Biochemist: Our 63-residue minibinder covers a surface of a Hyphomicrobiales lysozyme made up of strands, helices and several loops.

The target sequence is: MSKRAKMALAGAATAVALATGALIKPWEGQELVAYRDAIGVLTICYGETKGVTPGQRATPAQCERMLAERVQRDFYEPLRQCIAGFDLKPVSWQAAAISLSYNVGVAAVCRSTAARLAREGKYRESCEAMTAFNRAGGKVLRGLVLRRENGDATRIGERELCLEGLR

The starting binder is: MKILEVFLVETPSGKYRVIARLENFPSQTPYGGIYNVQNNLPEEEAREVYEELREELEETLRQ

Structure prediction before any mutation:
Amino acid sequence: MSKRAKMALAGAATAVALATGALIKPWEGQELVAYRDAIGVLTICYGETKGVTPGQRATPAQCERMLAERVQRDFYEPLRQCIAGFDLKPVSWQAAAISLSYNVGVAAVCRSTAARLAREGKYRESCEAMTAFNRAGGKVLRGLVLRRENGDATRIGERELCLEGLR
Amino acid sequence: MKILEVFLVETPSGKYRVIARLENFPSQTPYGGIYNVQNNLPEEEAREVYEELREELEETLRQ
Repeated sequence: MSKRAKMALAGAATAVALATGALIKPWEGQELVAYRDAIGVLTICYGETKGVTPGQRATPAQCERMLAERVQRDFYEPLRQCIAGFDLKPVSWQAAAISLSYNVGVAAVCRSTAARLAREGKYRESCEAMTAFNRAGGKVLRGLVLRRENGDATRIGERELCLEGLR
Repeated sequence: MKILEVFLVETPSGKYRVIARLENFPSQTPYGGIYNVQNNLPEEEAREVYEELREELEETLRQ
């Protein structure tokens, strides 16, 4: 039982709102000033790279709107297309899948064991299977394990939220 | 997926991001095809993650 995950579930009206508010925003962090990463890609807010210009600034409200629109358009909608009955599945599972796809890509989620299990109605097993996405190259990374599983002292884990909504 | 490049990025807020180019990583993520390994980290933690991935990359290059 996770009190913070229970509160997040109670406070969100949609899977997109739940994913953005409880998972994506805390793990991605917010940058109000555009910056170039190490390969020269301009980035702002919660990782937005499309349409970013040098010197661009955003307010927190602008960042939140950009994230919600991006997640709705480029993650939620494509997941609905590749996972039949997506909207009928538990909202906590939907939010975890959306958050996972933001990190690893929609295609990876669509072809995952987690997606197969969810199509079979095996939601607890699907929540667990999402945690397999914890590597960069051949190495399991502690920070990815935390994000995938139970989070840390201040941030909710994807599995933590996923399972709490199935109680 | 093999690590092809790894980078440590300081952001304007004073936090750190570790990013990697992975072989065949999908371009559909918000970061334009670059894998955002971990975000929103204090410097010390980010450097530890970065060094761990550098070791993996160096090991791969020797093969």

How do they meet?

Structural biologist: The binder's first strand and following loop lie against target Glu31, Tyr35 and Ala38. Its middle section reaches target Glu28, Tyr102 and Asn103, and its helix meets the target loop around Leu141. All the structures and outcomes here are computed from predicted interfaces, not measured.

Biochemist: In the first trial, is predicted binding gained or reduced with p.Pro12Asp?

Structural biologist: Reduced. The binder's loop proline rests against target Val33 and Tyr35. Aspartate keeps Val33 and adds a backbone hydrogen bond to target Glu31, but loses the tyrosine, which may matter more. Proline stays.

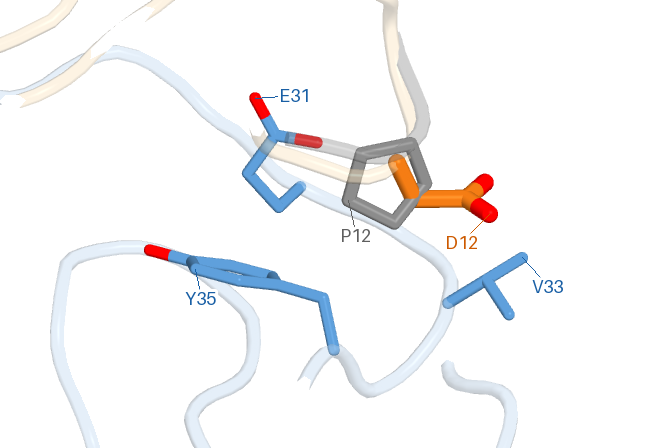
The p.Pro12Asp site, with the old side chain gray, the new one orange, and target Glu31, Val33 and Tyr35 blue. In every panel, a dashed line is a polar contact in that particular model; the discussion ignores those that don't recur across predictions.

Biochemist: Does p.Glu10Leu confer improved recognition of the target?

Structural biologist: No, predicted recognition is essentially unaffected. Neither side chain makes lasting contact with the target from this first-strand position, and the substitution is not kept.

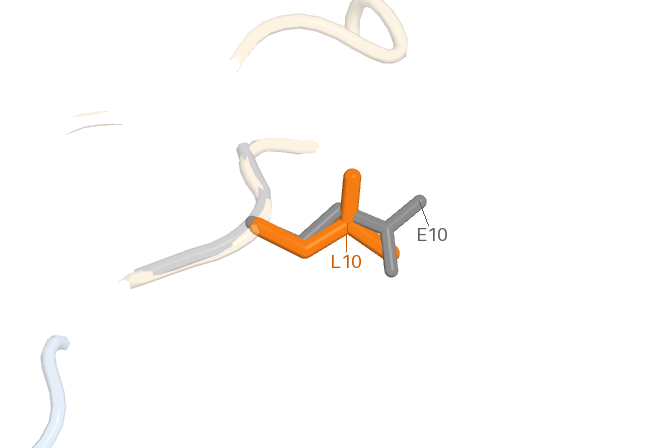
The p.Glu10Leu site, with no target residue near enough to draw.

Biochemist: What would you expect from p.Glu10Asp + p.Pro12Asp?

Structural biologist: Expect weaker binding. Binder Asp10 only grazes target Tyr35, while Asp12 again gives up that ring for a backbone bond to target Glu31. This resembles p.Pro12Asp alone, and the starting sequence remains the working design.

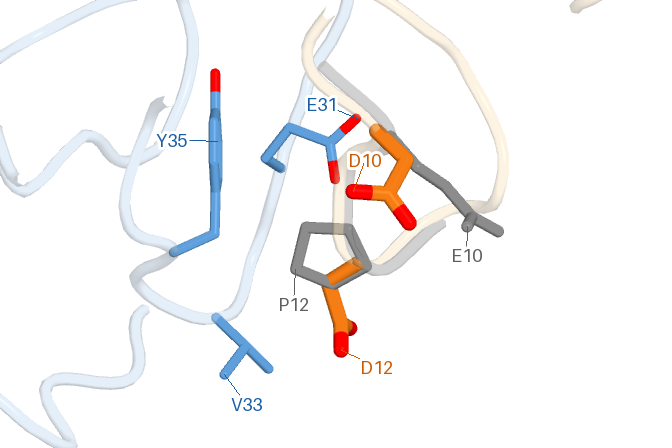
The p.Glu10Asp + p.Pro12Asp sites with target Glu31, Val33 and Tyr35.

Biochemist: Predict the effect of p.Pro12His + p.Lys15Glu on complex formation.

Structural biologist: It is predicted to be strongly disfavoured. Histidine also loses target Tyr35, and second-strand position 15 loses its faint contact with target Glu31. Elsewhere, binder Asn40 lets go of target Pro26 and Gly29. The substitutions' shares cannot be separated, and both are dropped.

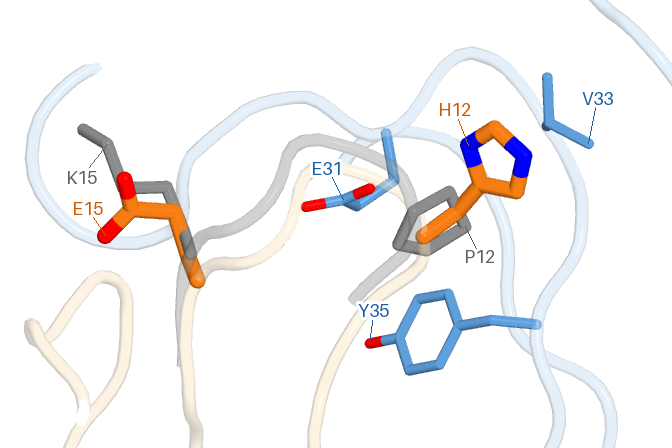
The p.Pro12His + p.Lys15Glu sites with target Glu31, Val33 and Tyr35.

Biochemist: Is binding gained or reduced with p.Asn39Leu?

Structural biologist: Reduced, in the prediction. This loop asparagine hydrogen-bonds to target Glu28. Leucine's side chain cannot, and merely brushes target Trp27 and Arg155. The carboxylate seems to need a polar partner, so asparagine stays.

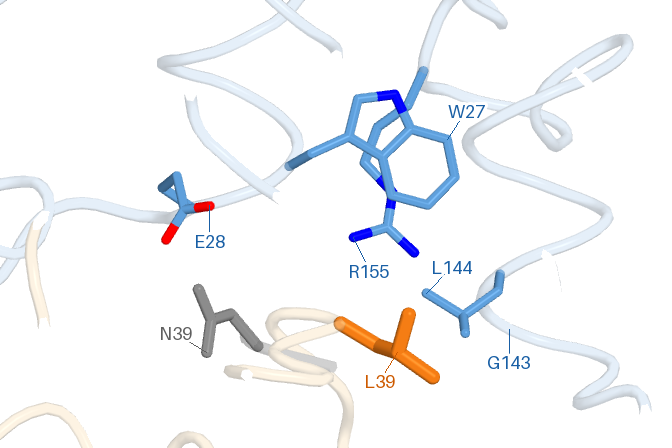
The p.Asn39Leu site with target Trp27, Glu28 and Arg155.

Biochemist: Does p.Arg17Val improve recognition?

Structural biologist: No, modelled recognition is about the same. The second-strand arginine lies against target Tyr35 and hydrogen-bonds to it, whereas valine hardly reaches it. New contacts elsewhere, including binder Pro30's backbone bond to target Arg70, may offset the losses. Arginine is retained.

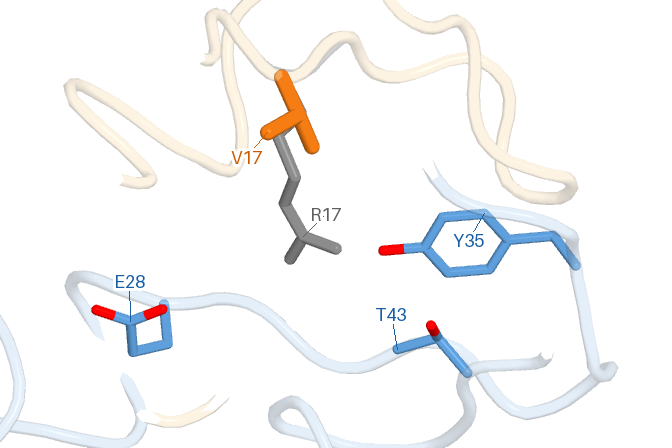
The p.Arg17Val site with target Glu28, Tyr35 and Thr43.

Biochemist: What would you expect if p.Phe25Leu were applied?

Structural biologist: Expect roughly unchanged binding. The loop phenylalanine only skims target Asn103 and Val104, so there is probably little to lose when leucine falls out of contact. The working design is unaltered.

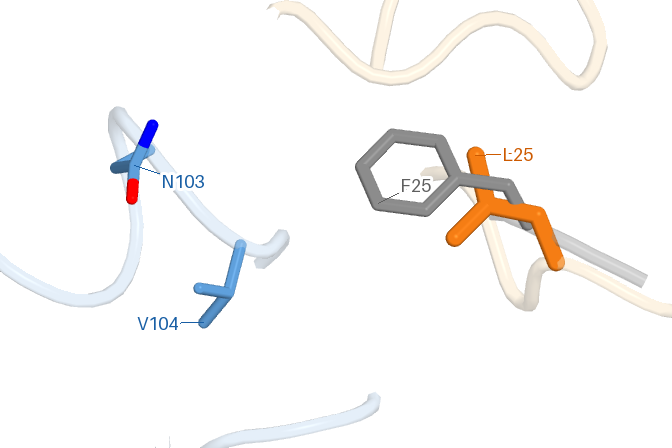
The p.Phe25Leu site with target Asn103 and Val104.

Biochemist: Predict the outcome of p.Gln28Glu + p.Pro30His for complex formation.

Structural biologist: It is predicted to be favoured, and both loop substitutions enter the working design. Binder position 28 loses its hydrogen bond to the backbone of target Ala107. His30 keeps proline's contacts with target Phe75 and Tyr102, and trades a backbone bond to target Thr49 for a side-chain bond to the Tyr102 backbone. Binder Glu56 also gains a bond to the backbone of target Lys139. These bonds may help, but neither substitution can be credited alone.

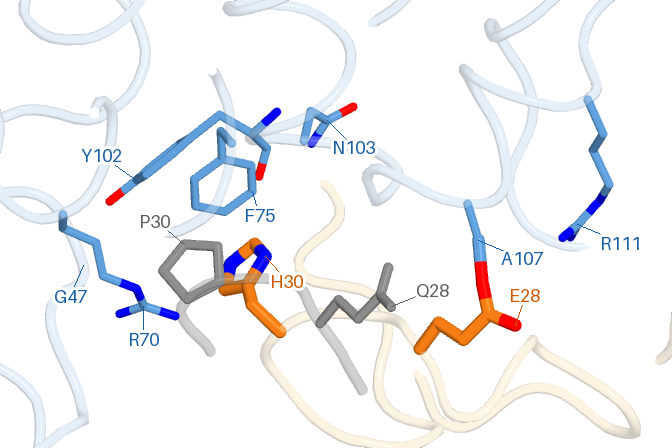
The p.Gln28Glu + p.Pro30His sites with target Phe75, Tyr102, Ala107 and Arg111.

Biochemist: On that background, is binding gained or reduced with p.Asn40Asp?

Structural biologist: Predicted binding is reduced. The loop asparagine donates a hydrogen bond to the backbone of target Pro26. Aspartate still touches target Gly29, but lacks that donor and brings negative charge near target Glu31. Both effects plausibly hurt, and asparagine stays.

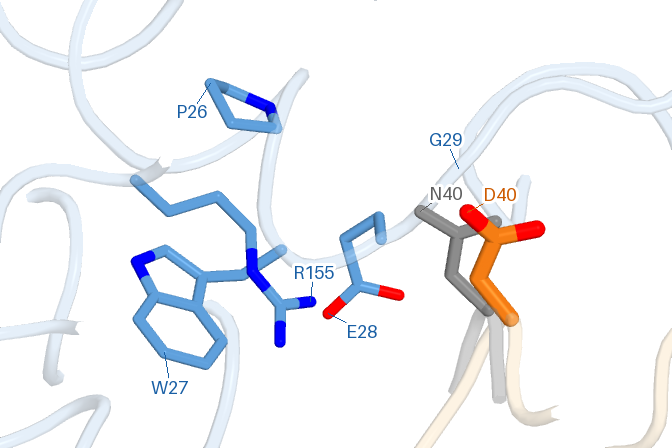
The p.Asn40Asp site with target Pro26, Glu28 and Gly29.

Biochemist: Does p.Tyr31Arg confer improved recognition?

Structural biologist: Yes, predicted recognition improves, and arginine is carried forward. In the working design, this loop tyrosine leans on target Thr49, while its replacement finds no consistent partner. The contacts do not explain the gain.

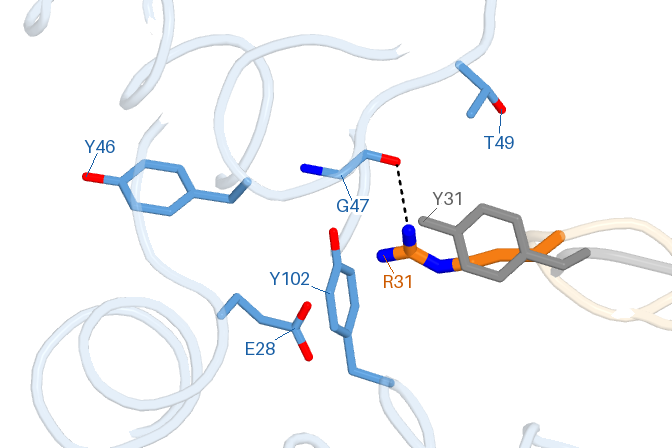
The p.Tyr31Arg site with target Glu28, Gly47, Thr49 and Tyr102.

Biochemist: What would you expect from p.Leu53Glu?

Structural biologist: Expect much weaker binding. From the binder's helix, leucine nestles against target Ala136 and Leu141. Glutamate retains only Leu141, and the surrounding contacts rearrange, with binder Val37 also leaving Ala136. A charge is probably costly on this nonpolar patch, so leucine stays.

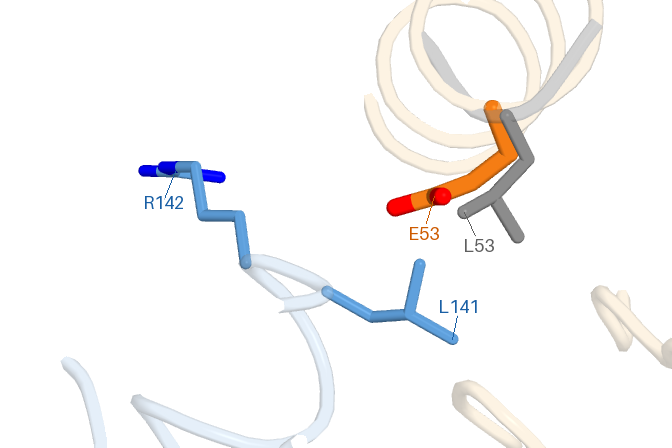
The p.Leu53Glu site with target Leu141 and Arg142, the old binder superimposed on the new pose.

Biochemist: Predict how p.His30Phe + p.Tyr35Leu affects complex formation.

Structural biologist: It is predicted to be strongly disfavoured. Binder His30 by now touches the target only lightly, and phenylalanine settles against target Tyr102. On the third strand, the binder's own Tyr35 hydrogen-bonds to target Asn103 and lies against Ala136, while leucine loses the bond and scarcely reaches either. That loss is a plausible cause, though this trial cannot isolate it. Neither is kept.

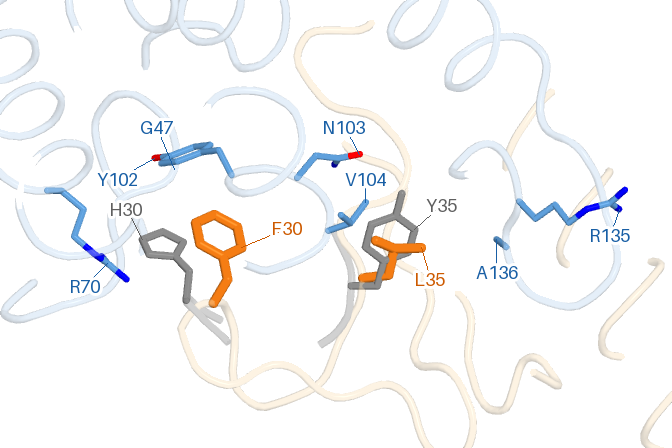
The p.His30Phe + p.Tyr35Leu sites with target Tyr102, Asn103 and Ala136.

Biochemist: Is binding gained or reduced with p.Arg17Glu + p.Phe25Tyr?

Structural biologist: Greatly reduced, by prediction, so the pair is dropped. Binder Glu17 still bonds to target Tyr35, and Tyr25 adds a bond to the backbone of target Val104. However, binder Tyr35 loses its bond to target Asn103. Placing an acid near target Asp37 might also cause repulsion, but that is an inference.

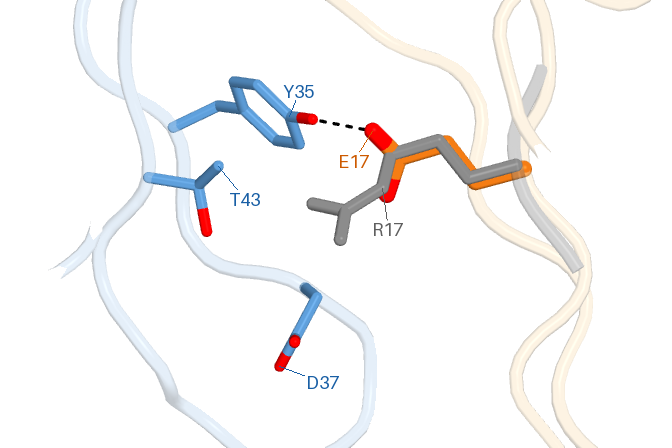
The p.Arg17Glu site with target Tyr35, Asp37 and Thr43.

Biochemist: Does p.Ser27Phe + p.Tyr35Leu improve recognition?

Structural biologist: No, predicted recognition worsens sharply, and neither is kept. Binder loop position 27 goes from no stable contact to grazing target Val104. Leu35 again loses the bond to target Asn103 and the close fit against Ala136. Its presence in both pairs casts suspicion on it, although it never appears alone.

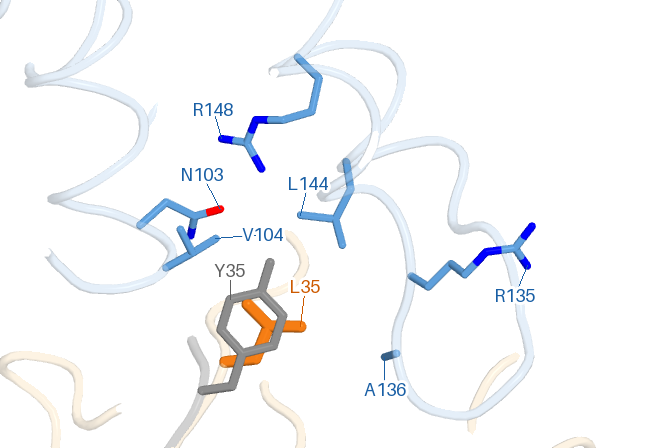
The p.Tyr35Leu site with target Asn103, Val104, Arg135 and Ala136.

Biochemist: What would you expect if p.Pro42Glu were applied?

Structural biologist: Expect about the same binding. Neither residue engages the target from this loop position, which probably explains the tolerance. Proline remains.

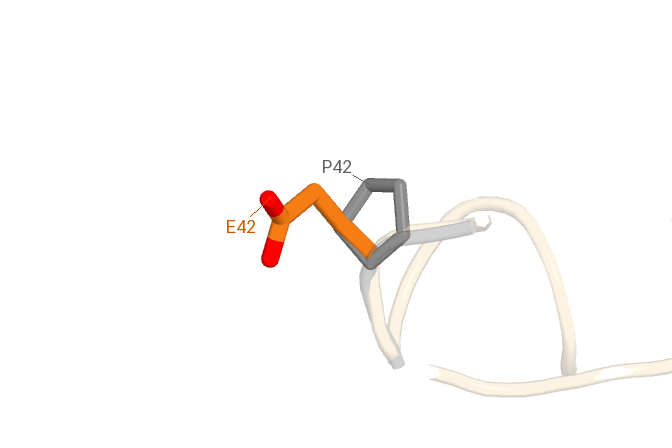
The p.Pro42Glu site, with no target residue near enough to draw.

Biochemist: Predict the effect of p.Ile19Val + p.Phe25Tyr on complex formation.

Structural biologist: The pair is predicted to leave it largely unaffected, and is not adopted. Second-strand position 19 shifts its contact from target Asp37 to Ala38, and binder Tyr25 again bonds to the backbone of target Val104. Tyrosine's tolerance here points toward p.Arg17Glu as the trouble in the earlier pair, without proving it.

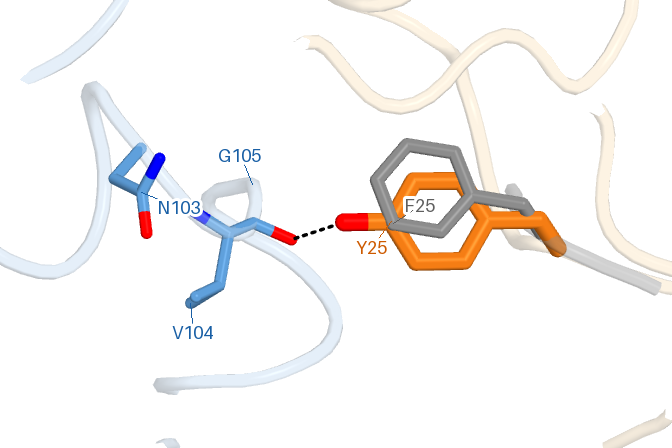
The p.Phe25Tyr site with target Asn103, Val104 and Gly105.

Biochemist: Which design comes out best overall?

Structural biologist: The one carrying p.Gln28Glu + p.Pro30His + p.Tyr31Arg. It is predicted to bind far better than the start, with a confidently modelled interface.

Its sequence is: MKILEVFLVETPSGKYRVIARLENFPSETHRGGIYNVQNNLPEEEAREVYEELREELEETLRQ

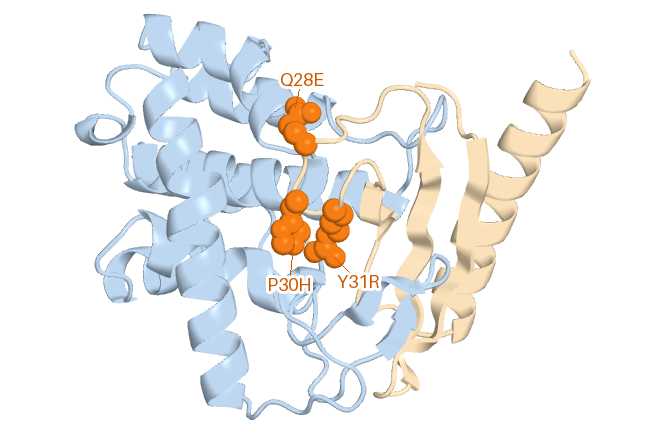
The whole final complex, with the target pale blue, the binder pale orange, and side chains that differ from the start as orange spheres.

Biochemist: So what does this target want from a binder?

Structural biologist: The predictions favour nonpolar contact from binder Pro12 against target Val33 and Tyr35, and from binder Leu53 against target Ala136 and Leu141. They favour neutral hydrogen-bond donors at binder positions 39 and 40, facing target Glu28 and the Pro26 backbone, and probably tyrosine at binder position 35, reaching target Asn103. In the binder's central loop they prefer Glu28 and His30 as a pair, along with Arg31, though none holds a firm contact in the final model.

Binder positions 10, 17, 25 and 42 tolerate some change without benefit. The predictions argue against acids at binder positions 12, 40 and 53 and leucine at 39, and, less certainly, against an acid at 17 or leucine at 35.